# A nanobody interface with a RelE/StbE family toxin

The target is an addiction module toxin of the RelE/StbE family.

Target sequence: MSYYNVEMTEKAKKQLLKMDSRTQIFILNYLKNTIEKLENPRSQGKLLRGKYKGSWRYRVGNYRLLATINDKKVLIYVFEIGHRREVYR

Starting nanobody: EVQLVESGGGLVQPGGSLTLSCAASGSVKSLFFAAWYRQAPGKKRELVAGITEDDGADYMDSVKGRFTISRDNAKNSVYLQMNSLRAEDTAVYYCAASDPRKPASFYWGQGTLVTVSS

Backbone model:
Amino acid sequence: MSYYNVEMTEKAKKQLLKMDSRTQIFILNYLKNTIEKLENPRSQGKLLRGKYKGSWRYRVGNYRLLATINDKKVLIYVFEIGHRREVYR
Amino acid sequence: EVQLVESGGGLVQPGGSLTLSCAASGSVKSLFFAAWYRQAPGKKRELVAGITEDDGADYMDSVKGRFTISRDNAKNSVYLQMNSLRAEDTAVYYCAASDPRKPASFYWGQGTLVTVSS
Repeated sequence: MSYYNVEMTEKAKKQLLKMDSRTQIFILNYLKNTIEKLENPRSQGKLLRGKYKGSWRYRVGNYRLLATINDKKVLIYVFEIGHRREVYR
Repeated sequence: EVQLVESGGGLVQPGGSLTLSCAASGSVKSLFFAAWYRQAPGKKRELVAGITEDDGADYMDSVKGRFTISRDNAKNSVYLQMNSLRAEDTAVYYCAASDPRKPASFYWGQGTLVTVSS
């Protein structure tokens, strides 16, 4: 069984840096100790439709993480991090 | 390539203190995120304390007020000051850190054993 490494785009990193320190630590720990330990990277989250068709969404607390899953590179590439409240607007 | 080297573990009596140190070397110039994790026998590895690029810190509830994470950017080092130690703090402590260029990619130390016993 292969565990996928998680990486982050510069956009996602900038989004993370705008959050308070507790949230940054919370999200990074989730990526490292939950997502990277999944035997199947698609066992959590949902496949997206519409604008981000083909991408994957994970949720942690009040945040969503949008990623592409690259099976050839064994890589989960987070390209967007957002607060779920932003969706309600 | 980045190496993390931990030190400062040992045997200490309840109520005592220890300082754990973690030095980063190799290609990293600074740390984006650094943390201490611990794993007791038969238990899952857990986050003890984390510190961000701007020195913001957070702690697990059971160590708040007793443990302090800090760093020294000039020495590329991270510290965990542990005071008022208890038997339940007995564990192997691991340093973890990330390069600002790859914030989701953690490097791990080999661990240092802390035993709290009378």

Every structure and binding outcome here is predicted from a modelled interface, not measured.

## The three loops and the target's helices

F32I/T52S is predicted to leave the nanobody a much weaker binder. In the starting design, the first baseline, F32 in CDR1 rests on target L17, while T52 in CDR2 hydrogen-bonds to target S21 and packs against S21, Q24 and I25. The mutant cannot be placed reliably on the target. Both side chains shrink, which may cost packing, but their effects cannot be separated. The baseline stands.

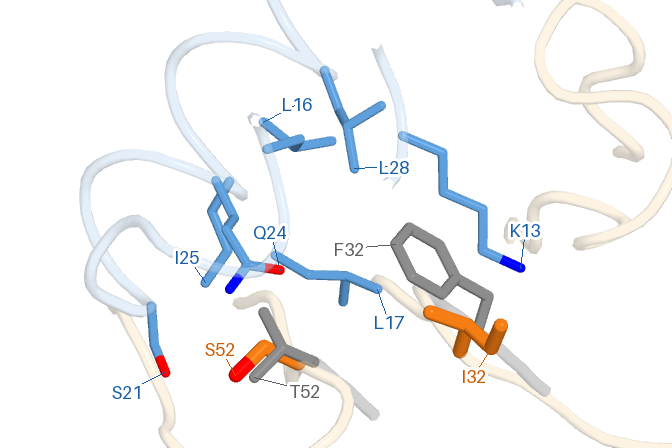
F32I/T52S, laid onto the baseline pose, with old side chains in gray, new ones in orange and target residues, including L17, S21 and I25, in blue. Each close-up shows one of several predicted models, with close polar atoms joined by dashes; the discussion ignores those that don't recur across predictions.

Swapped into the baseline, F33L/S105K impairs predicted binding and is dropped. Binder F33 in CDR1 lies against the hydrophobic target residues I25 and L28, whereas S105 in CDR3 only grazes target V6 and K32. No dependable pose emerges, so lost aromatic packing and repulsion from target K32 remain conjectures.

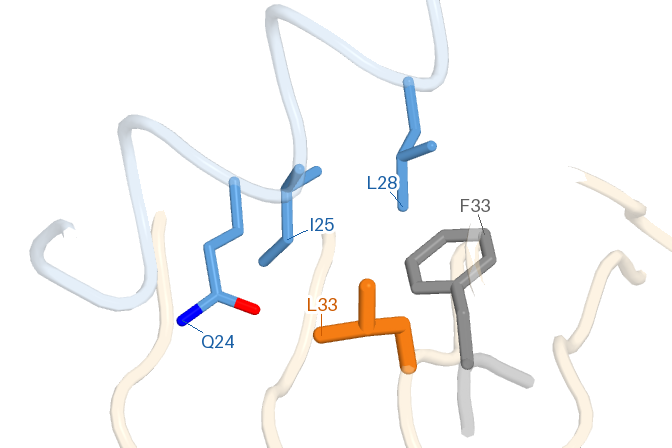
F33L beside target Q24, I25 and L28.

For F32Y/A104L, the computed result is tighter binding. Binder Y32 keeps target L17, reaches Q24 and L28, and hydrogen-bonds to Q24. In CDR3, L104 retains alanine's packing on target V6 and M8 and its backbone hydrogen bond to K32, and adds E7, L28 and L31. Elsewhere, binder D58 meets target I25 and binder R101 gains a backbone bond to target K13, while binder T52 loses target Q24. The tyrosine hydroxyl and the fuller hydrophobic packing may both contribute, and the pair enters the baseline.

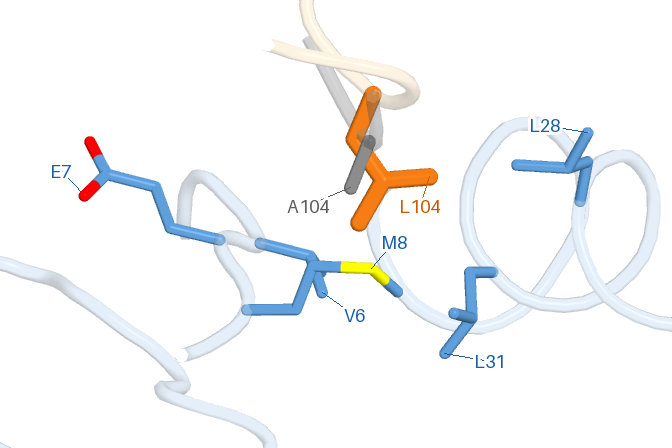
A104L among target V6, E7, M8, L28 and L31.

T52L makes the nanobody a stronger predicted binder and is carried forward. Leucine gives up threonine's hydrogen bond to target S21 but packs against Q24 as well as S21 and I25. Framework Y37 gains packing on target N29, although binder Y32 stops packing on target Q24 and binder D54 loses a hydrogen bond to target S21. Nonpolar coverage of this helix appears to be worth more than the bonds to its serine.

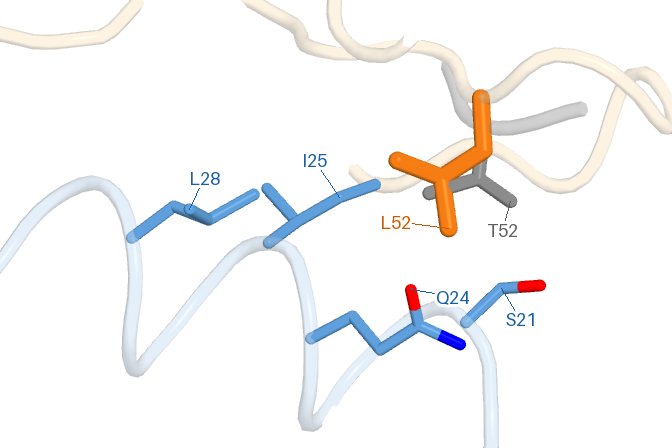
T52L with target S21, Q24, I25 and L28.

Introduced into the baseline, P100A/L104Y/S105T severely impairs modelled binding and is discarded. Binder position 100 loses its backbone hydrogen bond to target K13, and position 105 stays marginal. Y104 keeps target M8, L28 and the bond to K32, but exchanges V6, E7 and L31 for K13 and L16. Packing also lapses between binder Y32 and target L28, and between binder P103 and target K13. The ring may be too large for leucine's site, though no replacement is isolated.

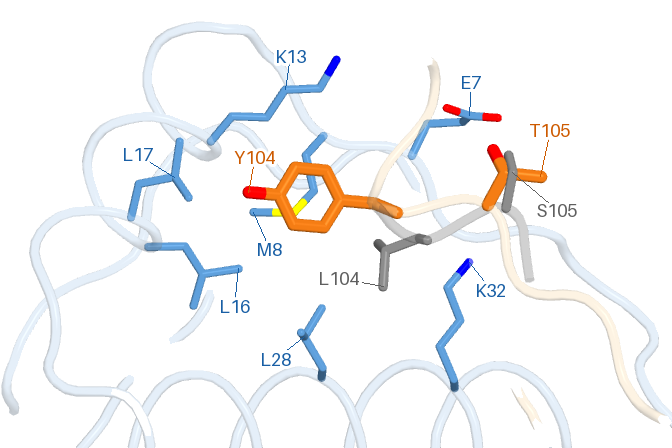
L104Y/S105T near target M8, K13, L16, L28 and K32.

## CDR1 and CDR2 around target I25

Much weaker binding is computed for G50F/A57M, and the baseline is retained. Both small CDR2 residues originally skim target I25, with A57 also near target S21. The mutant has no trustworthy pose, plausibly because there is too little room for bulky side chains beside the helix.

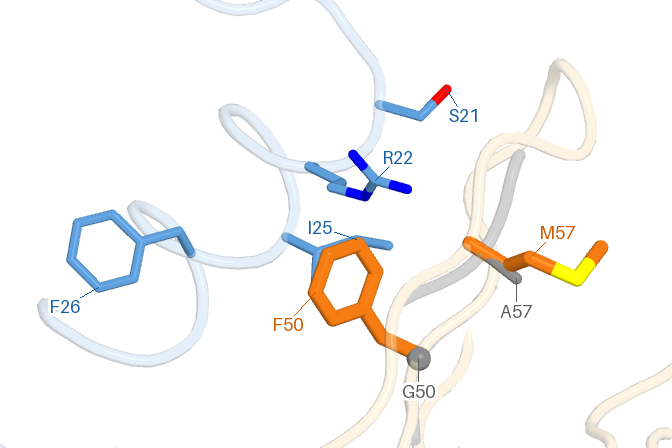
G50F/A57M, laid onto the baseline pose, near target S21, R22, I25 and F26.

Y32K/G50D/S105Y is expected to leave a far weaker binder and is not kept. It removes the binder tyrosine that engages target L17, Q24 and L28, puts a charge near target I25, and enlarges a residue at the edge of target K32. Without a reliable complex, any of these could be responsible.

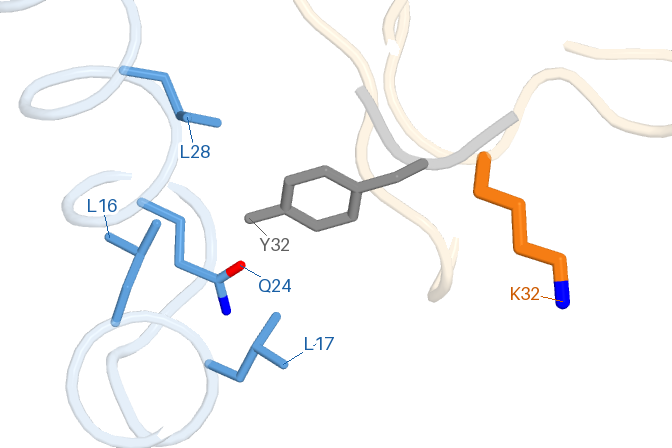
Y32K, laid onto the baseline pose, with target L16, L17, Q24 and L28.

In the baseline, F33L/D55G does not appreciably alter predicted binding, and neither replacement is adopted. Binder L33 holds target L28 but loses I25, while position 55 in CDR2 makes no lasting contact before or after. A smaller hydrophobic residue at 33 thus seems tolerable in this setting.

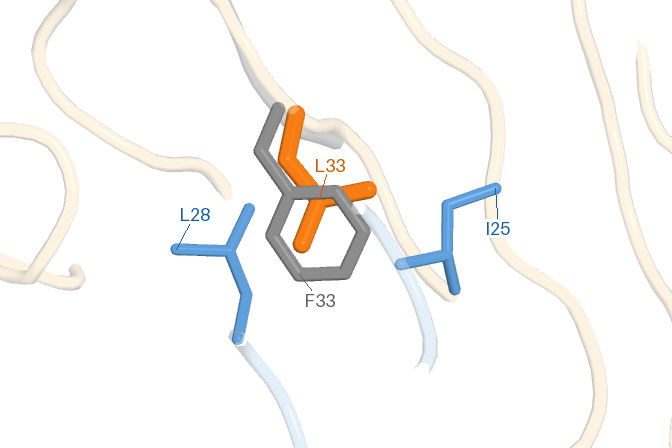
F33L next to target I25 and L28.

The computation for F33L/R101E gives much weaker binding, so the baseline stays. Binder F33 had covered target I25 and L28, and R101 in CDR3 had only brushed target K13. The mutant's placement is uncertain. Since the preceding mutant tolerates L33, suspicion falls on E101 or on the combination.

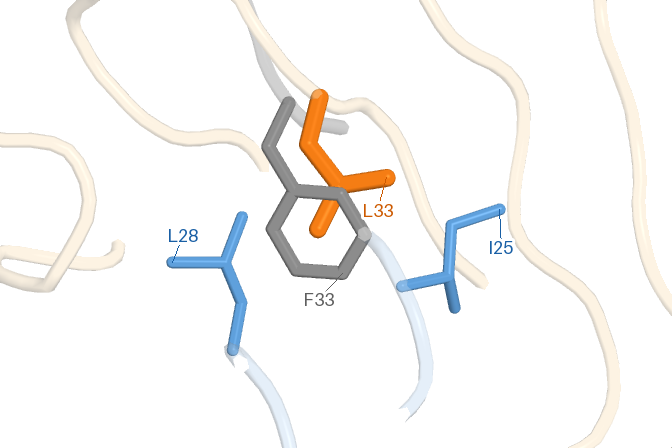
F33L, from F33L/R101E, with target I25 and L28.

## CDR3 near target K13, and the margins of the site

P100L leaves a weaker predicted binder and is set aside. Leucine packs against target K13 and L17, but proline's backbone hydrogen bond to K13 disappears. Binder P103 shifts from target K13 to E7, and binder L104 trades packing on target E7 for K32. The loop appears to rearrange at a cost that the new packing does not repay.

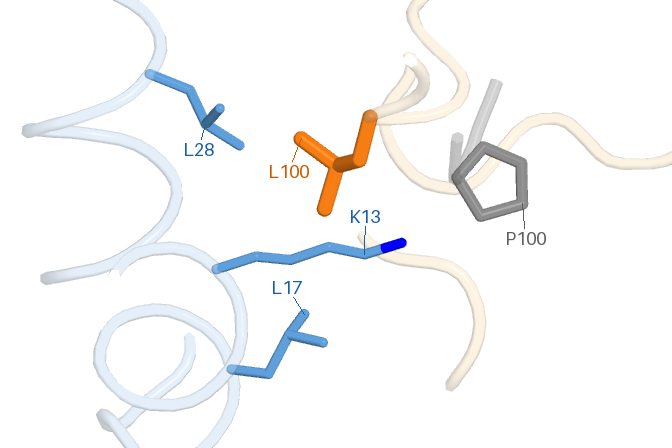
P100L near target K13, L17 and L28, with the old binder laid onto the new pose.

Placed alone in the baseline, R101E leaves modelled binding about the same and is not adopted. Arginine's glancing contact with target K13 becomes a backbone hydrogen bond, with no salt bridge despite the opposite charges. The penalty of F33L/R101E therefore seems to belong to the pairing, which the contacts do not explain.

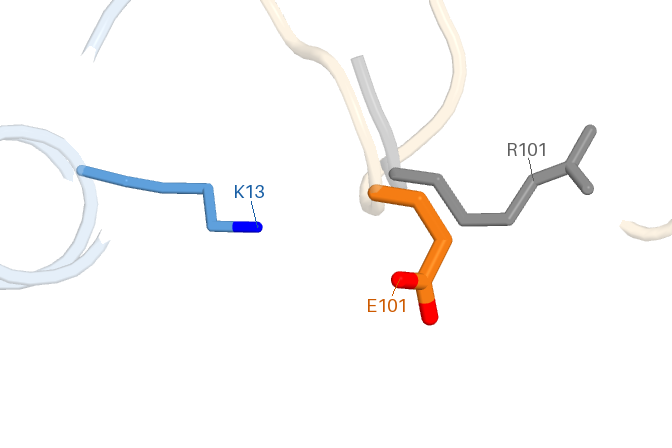
R101E beside target K13.

Far weaker binding is computed for S98A, which is rejected. Neither serine nor alanine at this CDR3 position holds a steady target contact, yet binder L104 loses target M8. The serine hydroxyl may support the loop's shape, although the contacts alone hardly account for so large an effect.

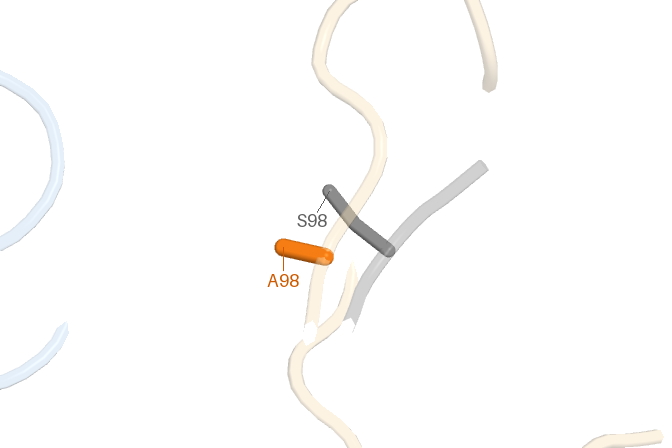
S98A, with no target residue close enough to be drawn.

G50E makes the nanobody a much weaker predicted binder, and glycine stays. Where glycine lightly touched target I25, glutamate yields no credible pose. This single replacement suggests that bulk or charge is unwelcome beside the hydrophobic isoleucine, consistent with the mutants containing G50F and G50D.

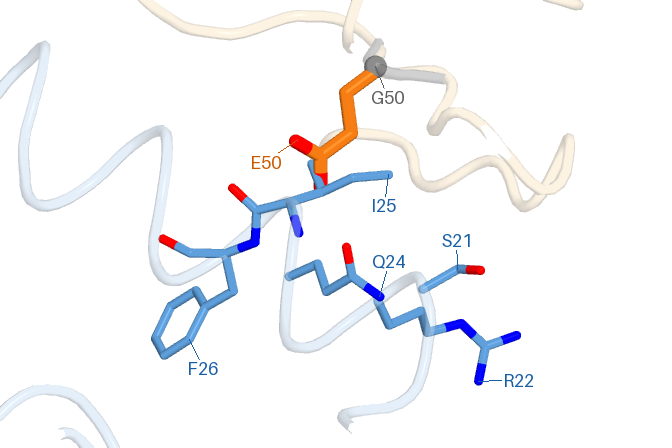
G50E, laid onto the baseline pose, near target R22, Q24, I25 and F26.

## The surfaces around target M8, L17 and R22

Swapped into the baseline, D58G/P100L/P103L boosts predicted binding, and all three replacements are carried forward. Binder L103 adds target M8 to proline's contact with K13. Binder L100 packs on target L17 and this time preserves the backbone bond to K13. In CDR2, G58 largely relinquishes aspartate's packing on target R22 and I25, and binder Y32 loses target L28. Because P100L alone is unfavorable, the gain depends on one or both partners; perhaps removing the second proline lets CDR3 seat both leucines while keeping the bond.

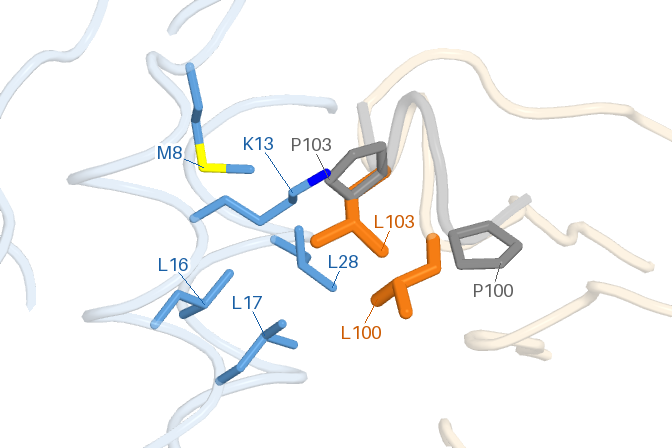
P100L/P103L with target M8, K13, L16, L17 and L28.

Computed binding is essentially unaltered by F33L/G58A/S105E, and the baseline holds. Binder A58 packs on target R22, I25 and F26, where glycine made little contact. However, binder L33 again loses target I25, and binder L104 loses target E7. Position 105 has no stable contact in either form. The changes may cancel, or each may matter little.

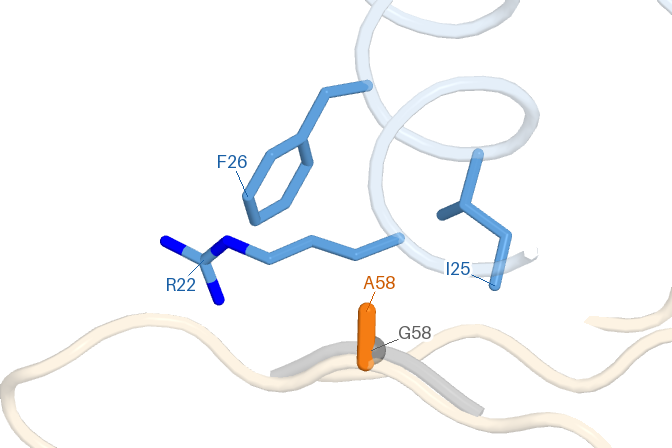
G58A beside target R22, I25 and F26.

L100Y leaves an about equally good predicted binder, and leucine is retained. Tyrosine keeps the backbone hydrogen bond to target K13 and packs on that lysine instead of target L17. The bond may matter more than which neighbor the side chain covers.

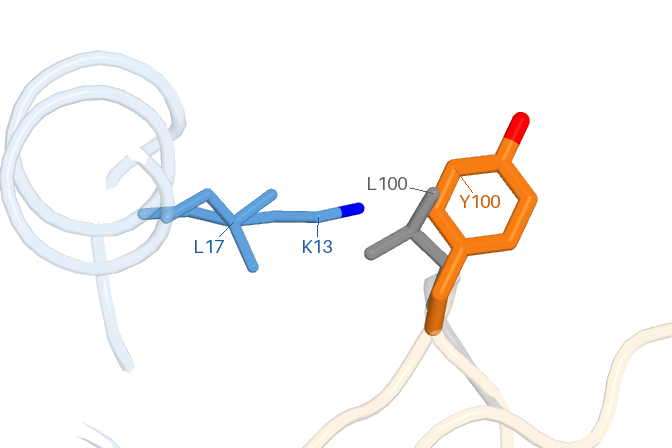
L100Y with target K13 and L17.

Introduced into the baseline, Y32P/G50S sharply impairs predicted binding and is discarded. No reliable pose is obtained. Proline removes the binder side chain that packs on target L17 and bonds to Q24, and it may distort CDR1. Serine could also crowd target I25, so neither replacement can be blamed alone.

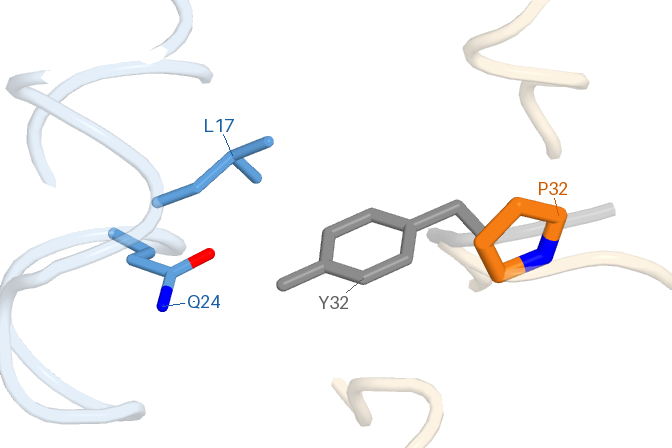
Y32P, laid onto the baseline pose, with target L17 and Q24.

## The interface as a whole

The best design is F32Y/T52L/D58G/P100L/P103L/A104L, which has a confidently modelled interface and is predicted to bind far better than the start.

Final sequence: EVQLVESGGGLVQPGGSLTLSCAASGSVKSLYFAAWYRQAPGKKRELVAGILEDDGAGYMDSVKGRFTISRDNAKNSVYLQMNSLRAEDTAVYYCAASDLRKLLSFYWGQGTLVTVSS

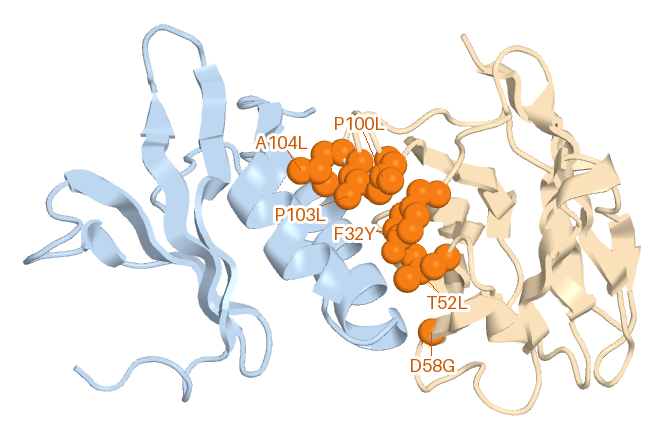
The final complex, with the target pale blue, the binder pale orange and side chains that differ from the start as orange spheres.

The predictions favor hydrophobic coverage of the target's helices and adjoining strand, held by a few hydrogen bonds. Leucine at binder position 52, against target S21, Q24 and I25, is the one gain shown in isolation. Binder Y32, bonding to target Q24, is favored together with L104, which spans target V6, M8, L28 and L31. Leucines at binder positions 100 and 103 are favored in combination with G58, and tyrosine also serves at 100, where the backbone bond to target K13 appears important. Hydrophobic binder residues F33, L47 and F106 complete the surface, while framework Y37 and R45 hydrogen-bond to target N29 and N33.

The predictions also favor keeping binder G50 and S98, despite their scant contact. They disfavor P100L alone, F33L paired with R101E, and the combinations that put tyrosine at 104 or remove the aromatic ring at 32. No mutant that introduces a charged side chain improves predicted binding.